Q: The target is the TfoX N-terminal domain-containing protein from Micrococcus terreus.

Target sequence: MTTRADCPDSTGLRPSQAEYLLRTMIAGRTDVAGDVQEKTMFGQRAFMVRGALAVTIGTDGLLVRVDPDRSALLQGRPGAEPARMGQKSMGPSWIRVDTAVLDAEALADWLSEAIDYNDLLTLP

Starting minibinder: SMSEEEFEEFVEFIAYMKDKGEKYEELKKKGESIKEIAKEFYKILESDESDNRDIALEFLEELLNQ

Predicted structure:
Amino acid sequence: MTTRADCPDSTGLRPSQAEYLLRTMIAGRTDVAGDVQEKTMFGQRAFMVRGALAVTIGTDGLLVRVDPDRSALLQGRPGAEPARMGQKSMGPSWIRVDTAVLDAEALADWLSEAIDYNDLLTLP
Amino acid sequence: SMSEEEFEEFVEFIAYMKDKGEKYEELKKKGESIKEIAKEFYKILESDESDNRDIALEFLEELLNQ
């Protein structure tokens, strides 16, 4: 192929790529891999760890569950904004991230934030 | 207005968002209607002290008033 369509960010991920990478990264993490359940919720693929929602991914981007005390810092990352359900804010633990500005390393960083908070919620 | 299927998925999401997914699955297996489940979660969350309690209650209230 001689020509590729221009992307706003040559490192950006499509939602299906982000889903595949999330699944692969989670499977490679022995600390959580045996405790993961996937579900579909309102058209998004949700990854539960030890019974608690950690991340979702779909055409609306990445939804990440984070430590609320870290939320203001994390919202400074590229493509991050407070998550909404309709016009209502979902609160400080919930960040929506546009995958078009993420590469695999940034996605892994978001996953680590989600797992770190999930550990606080689910481990003794 | 929201279809029953969309309503169910939204209630499911709220249940998992509030770490009550196991309770949600239990109520579904008992055959409770999704509206009954939503009302039950409203009651459960009234005593919740987490950082997004009021937001979750507000979402459930809107669903129940459709």
């Amino acid at each position: 192929m001689t020509t590729r369509a221009d992307c706003p960010d040559s490192t950006g991920l499509r939602p299906s790529q982000a889903e595949y990478l999330l699944r692969t990264m989670i499977a490679g993490r022995t600390d959580v891999a045996g405790d993961v359940q996937e579900k579909t919720m309102f058209g998004q693929r949700a990854f539960m760890v030890r019974g608690a929602l950690a991340v979702t991914i779909g055409t609306d981007g990445l939804l990440v569950r984070v430590d609320p005390d870290r939320s203001a810092l994390l919202q400074g990352r590229p493509g991050a904004e407070p998550a909404r359900m309709g016009q209502k804010s979902m609160g400080p633990s919930w960040i929506r991230v546009d995958t078009a500005v993420l590469d695999a390393e940034a996605l892994a960083d978001w996953l680590s934030e989600a797992i770190d908070y999930n550990d606080l919620l689910t481990l003794p | 207005s929201m279809s029953e299927e969309e309503f169910e998925e939204f209630v499911e999401f709220i249940a998992y968002m509030k770490d009550k997914g196991e309770k949600y699955e239990e109520l579904k297996k008992k055959g409770e209607s999704i509206k009954e489940i939503a009302k039950e979660f409203y009651k459960i969350l009234e005593s919740d002290e987490s950082d997004n309690r009021d937001i979750a209650l507000e979402f459930l209230e809107e669903l129940l008033n459709q």

A: All structures and binding changes here are computed predictions, not laboratory measurements.

Q: The first step makes the binder substitutions E25→I + I55→W + F59→E. What happens?

A: Predicted affinity decreases, so the starting design remains the template, the best design so far. W55 reaches beyond target M90 to M85 and K88, but I25 loses the salt bridge to target K39, and E59 only grazes the M85 and K88 side chains that phenylalanine covered. Those losses may outweigh the gain.

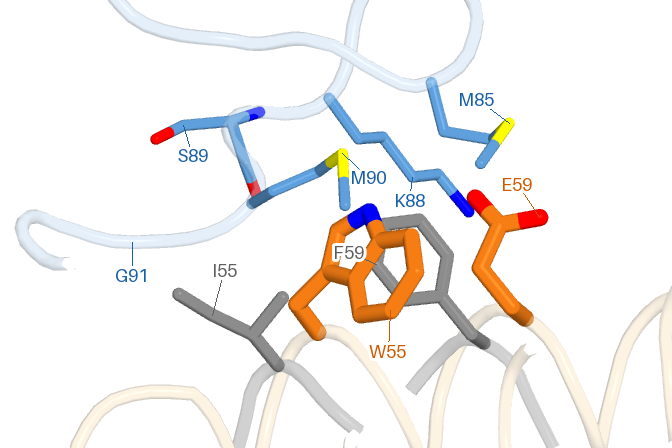
I55→W and F59→E near target M85, K88 and M90, with old side chains gray, new ones orange and target residues blue. Dashes in these pictures mark polar contacts in a single prediction; the text follows the consensus of the predictions, so the two can differ.

Q: What about M17→A + N52→E + I55→W?

A: Predicted affinity increases, and this becomes the template. W55 again spans target M85, K88 and M90, whose long, flexible side chains plausibly suit a broad ring. A17 still touches target W94 but loses a backbone hydrogen bond to R65, and E52 makes no lasting contact. No single substitution can be credited.

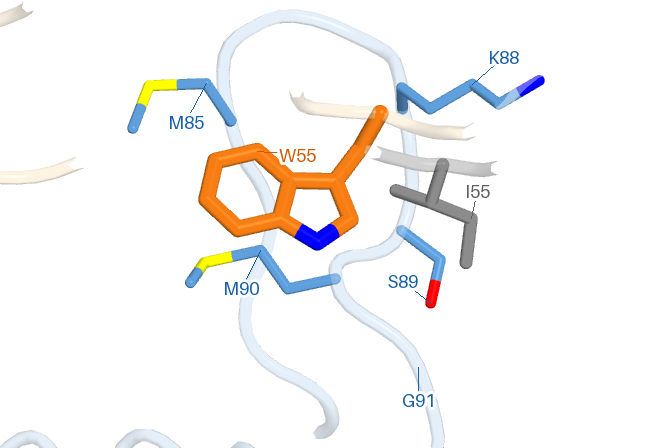
I55→W beside target M85, K88 and M90.

Q: And E9→D + E12→I + Y16→A?

A: This is expected to hurt greatly. D9 preserves the hydrogen bond to target F42's backbone, but I12 loses a salt bridge to target K39. Where tyrosine covered target K39, M41 and M48, alanine reaches only M48, probably leaving that patch underfilled.

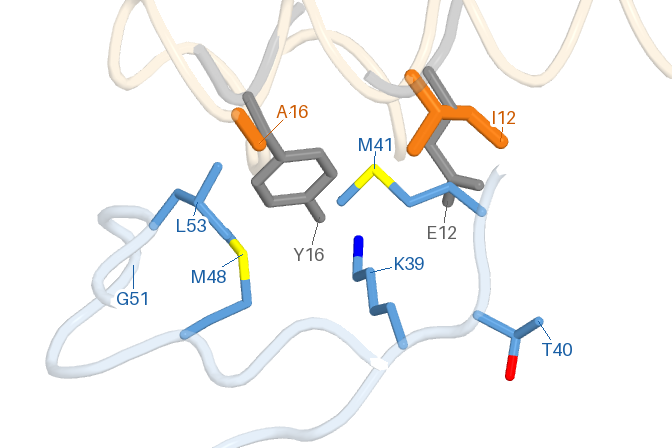
Y16→A and E12→I near target K39, M41 and M48.

Q: How does F13→Y + W55→S + E58→K fare?

A: Predicted affinity drops sharply, with no reliable bound arrangement. In the template, F13 sits among target M41, F42, L53, L63, M85 and M90, a greasy pocket that may resist a hydroxyl. Serine also removes the broad ring at 55, and K58 puts a like charge where glutamate paired with target K88.

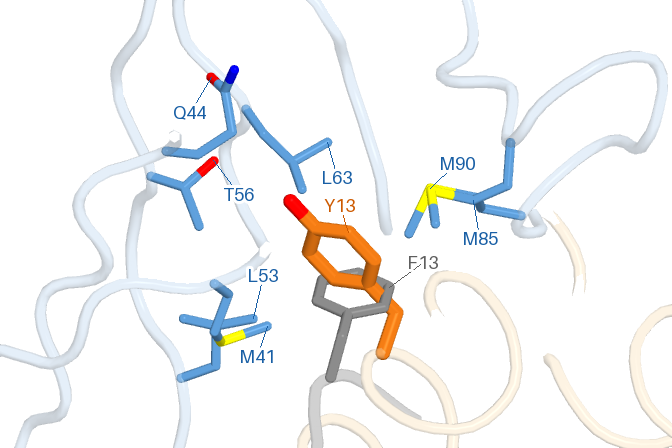
F13→Y among target M41, L53, L63, M85 and M90.

Q: What does E9→M + D19→N do?

A: It lowers predicted affinity. M9 still lies against target F42, but its side chain no longer hydrogen-bonds to that backbone. N19 gives up the salt bridge to target R65 and merely brushes G51 and A52. Either polar loss could matter, despite a new bridge from binder E52 to target R65.

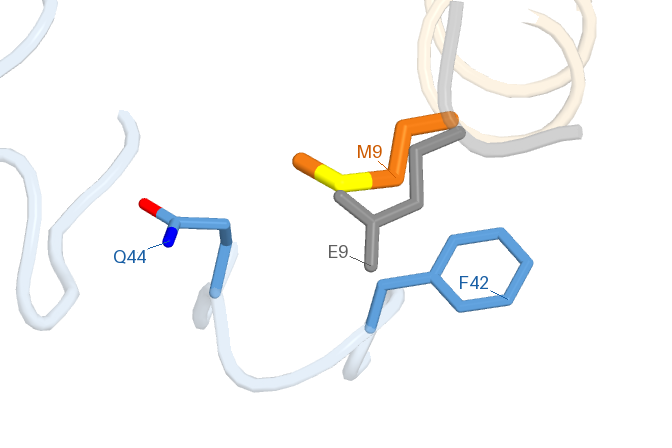
E9→M near target F42 and Q44, with the old binder laid onto the new pose.

Q: And E9→L + A17→Y?

A: Predicted affinity decreases greatly, and the binder's placement is uncertain. Leucine cannot make glutamate's hydrogen bond to target F42, and tyrosine may be too bulky where alanine met target W94.

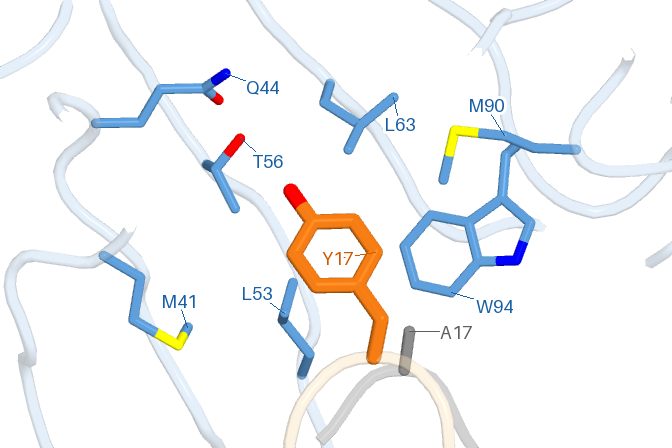
A17→Y near target L53, L63, M90 and W94.

Q: What comes of F10→V + F13→M + A17→K?

A: A large decrease in predicted affinity, without a dependable complex to inspect. The binder loses the ring at 10, which met target F42 and M85, and the pocket ring at 13, while gaining a charge near target W94. Any of these could contribute.

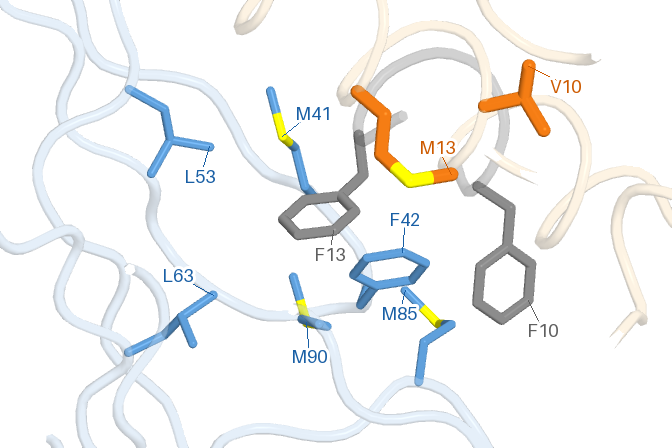
F13→M and F10→V near target M41, F42 and M85, with the variant laid onto the template's pose.

Q: How about F10→Y + F13→A + F59→M?

A: This step is expected to hurt badly, and no clear binding mode emerges. Alanine would leave F13's pocket largely empty, while the other substitutions alter rings that rested against target M85.

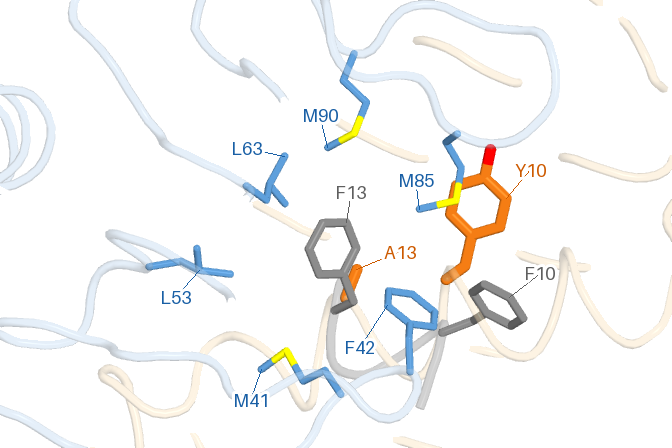
F13→A and F10→Y near target F42, L53 and M85, with the variant laid onto the template's pose.

Q: What about E12→L + A17→K + W55→L?

A: Predicted affinity falls steeply, and the new contacts cannot be trusted. Possible causes include a charge beside target W94 and less coverage of target M85, K88 and M90. Leucine also cannot keep E12's salt bridge, but its own effect is not isolated.

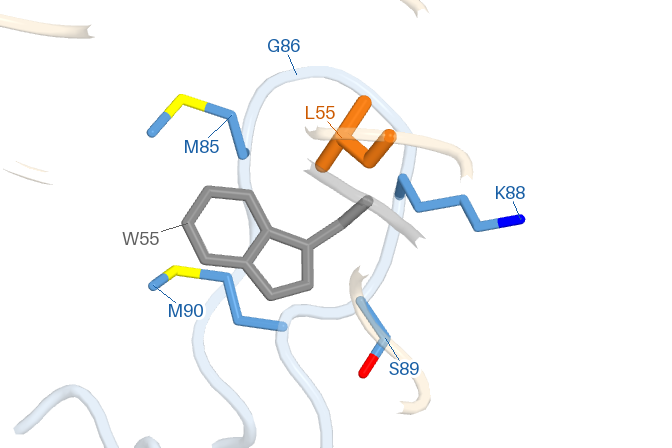
W55→L near target M85, K88 and M90, with the variant laid onto the template's pose.

Q: And K20→G + W55→F?

A: Predicted affinity decreases greatly, and the binder shifts. G20 gains a backbone hydrogen bond with target G51, but F55 only skims target M90. Binder E9's hydrogen bond to target F42 and D19's bridge to target R65 also disappear. The smaller ring or a more flexible backbone might drive the shift.

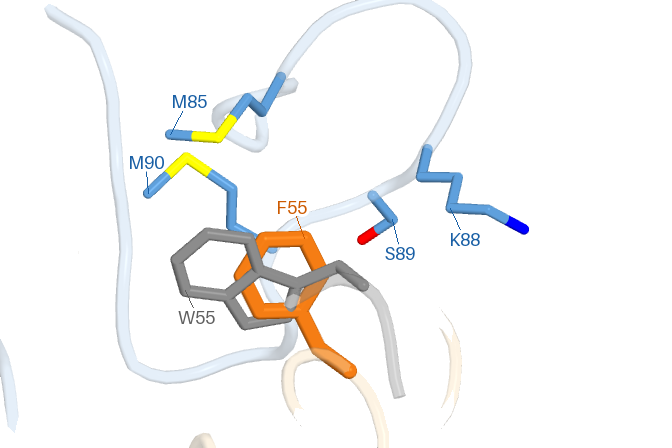
W55→F beside target M85, K88 and M90.

Q: What happens with E12→M + F13→D + F59→W?

A: It is expected to hurt severely, leaving the bound position unresolved. Burying aspartate's charge in F13's hydrophobic pocket is a likely cost, though the other substitutions also alter side chains facing target K39, M41 and M85.

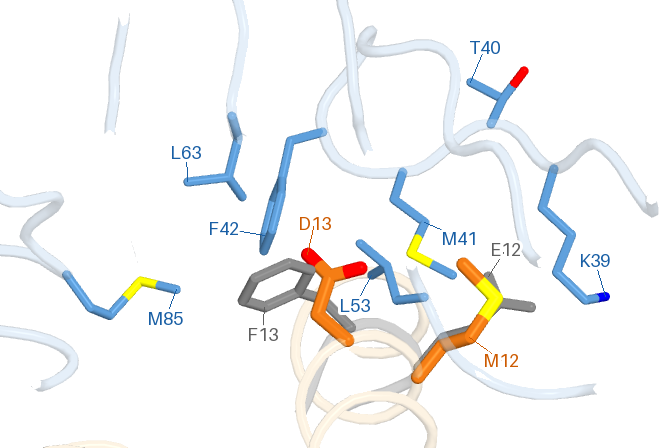
F13→D and E12→M near target K39, M41 and L53, with the variant laid onto the template's pose.

Q: And with E12→I + F41→L + W55→D?

A: Predicted affinity is far lower, with no convincing placement. Aspartate seems a poor replacement for a ring lying across target methionines, and I12 cannot pair with target K39. Binder F41 had no stable target contact, so any effect there may come through the binder's fold.

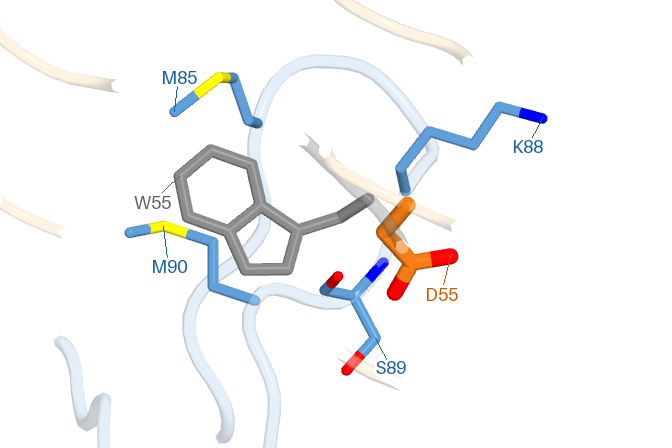
W55→D beside target M85, K88 and M90.

Q: How does F10→M + E12→Q + F59→W do?

A: It is expected to help, and becomes the template. M10 retains contact with target F42 and M85, while Q12 stays against target M41 without the K39 bridge. W59 keeps phenylalanine's contact with target M85, reaches K88 and hydrogen-bonds to M85's backbone. That bond, made possible by tryptophan's ring NH, may contribute to the gain.

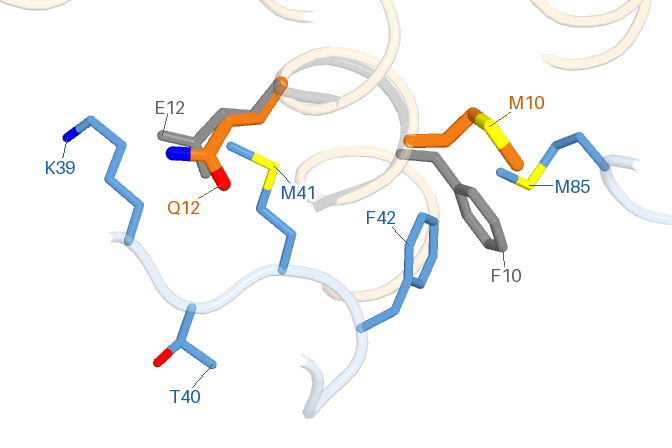
E12→Q and F10→M near target K39, M41, F42 and M85.

Q: What about E9→Q + M10→L + A17→E?

A: Predicted affinity decreases sharply, and the complex is too uncertain to read. In the template, A17 touches target W94 and has regained the backbone bond to R65; glutamate may fit poorly there. The other substitutions both alter side chains against target F42, so the cause stays open.

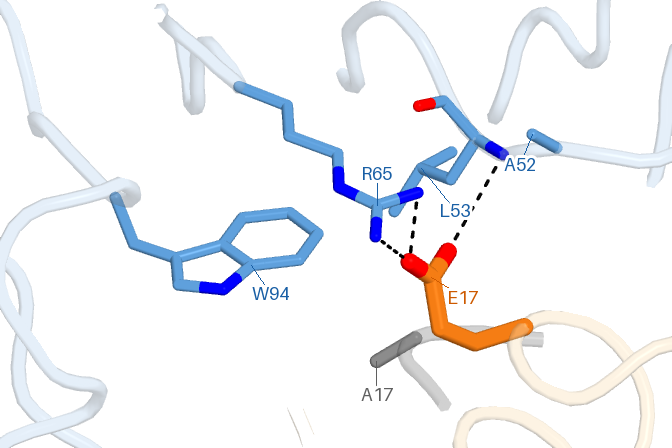
A17→E near target A52, L53, R65 and W94.

Q: And Y16→M + D51→P?

A: This step is expected to hurt. M16 keeps contact with target M41 and M48 but loses K39, suggesting that a ring covers this patch better. Binder position 51 has no lasting target contact either way. Binder E58 also loses its bridge to target K88, which the contacts do not explain.

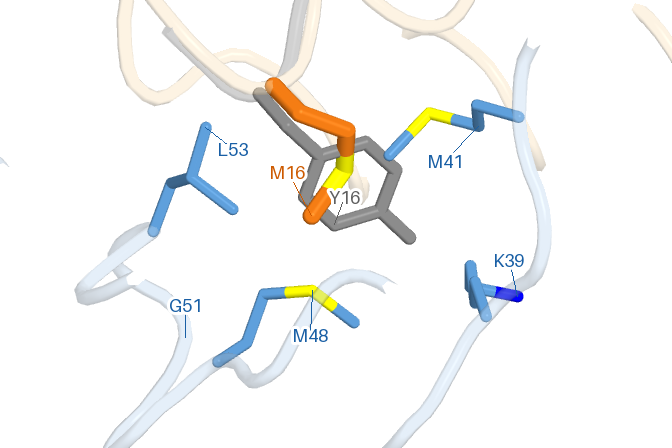
Y16→M near target K39, M41 and M48.

Q: What does Q12→L + D19→N do?

A: Predicted affinity increases, making this the template. L12 lies against target K39 as well as M41, plausibly using lysine's hydrocarbon stem. N19 trades the salt bridge to target R65 for a hydrogen bond and meets A52, while binder Y16 gains a hydrogen bond to target Q37. Both L12 and N19 appear in earlier unfavorable combinations, so context seems to matter.

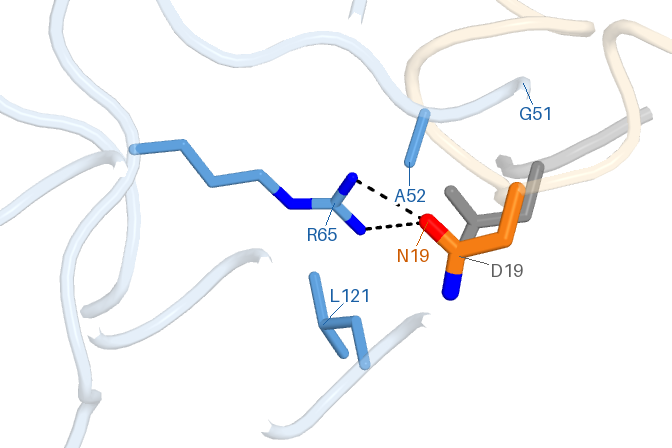
D19→N near target G51, A52 and R65.

Q: And G21→L + W59→F?

A: Predicted affinity decreases greatly. L21 touches target G51 but loses glycine's backbone hydrogen bond with it. F59 meets target F42 and M85, giving up K88 and the bond to M85's backbone. Either lost bond could matter.

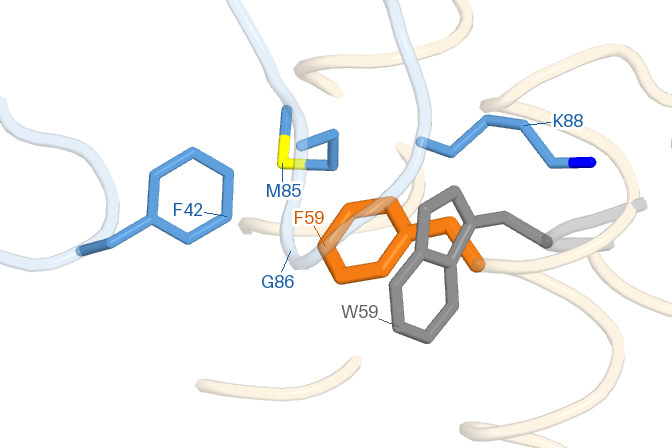
W59→F near target F42, M85 and K88.

Q: Which design comes out best overall?

A: The template carrying F10→M + E12→L + M17→A + D19→N + N52→E + I55→W + F59→W, whose predicted affinity is far above that of the start.

Final sequence: SMSEEEFEEMVLFIAYAKNKGEKYEELKKKGESIKEIAKEFYKILESDESDERDWALEWLEELLNQ

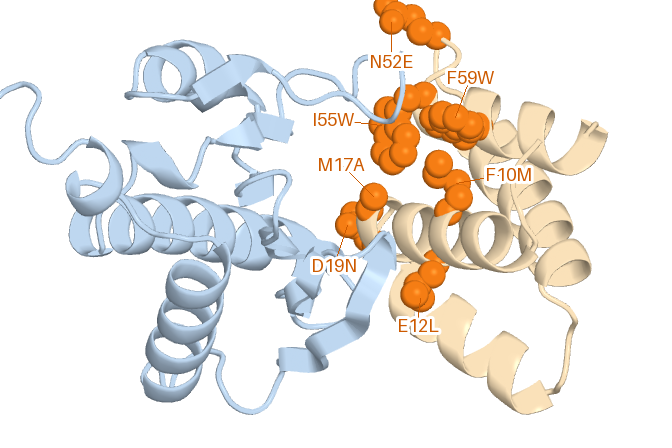
The final complex, with the target pale blue, the binder pale orange and side chains that differ from the start as orange spheres.

Q: So what does this target want from a binder?

A: The predictions favor a hydrophobic center edged with polar bonds. On the binder's first helix, F13 fills the pocket of target M41, L53, L63, M85 and M90, flanked by nonpolar M10 and L12, aromatic Y16 and small A17. On its fourth helix, they favor tryptophans at 55 and 59 across target M85 and K88.

Around these, binder E9 and G21 hydrogen-bond to the target backbone at F42 and G51, and binder N19 bonds to target R65. Binder E25 pairs with target K39, and binder E58 and E62 with target K88.

The predictions argue against replacing F13, shrinking the rings at 16, 55 or 59, putting a charge or large ring at 17, or making position 9 nonpolar. Since every step combines substitutions, these preferences remain inferences.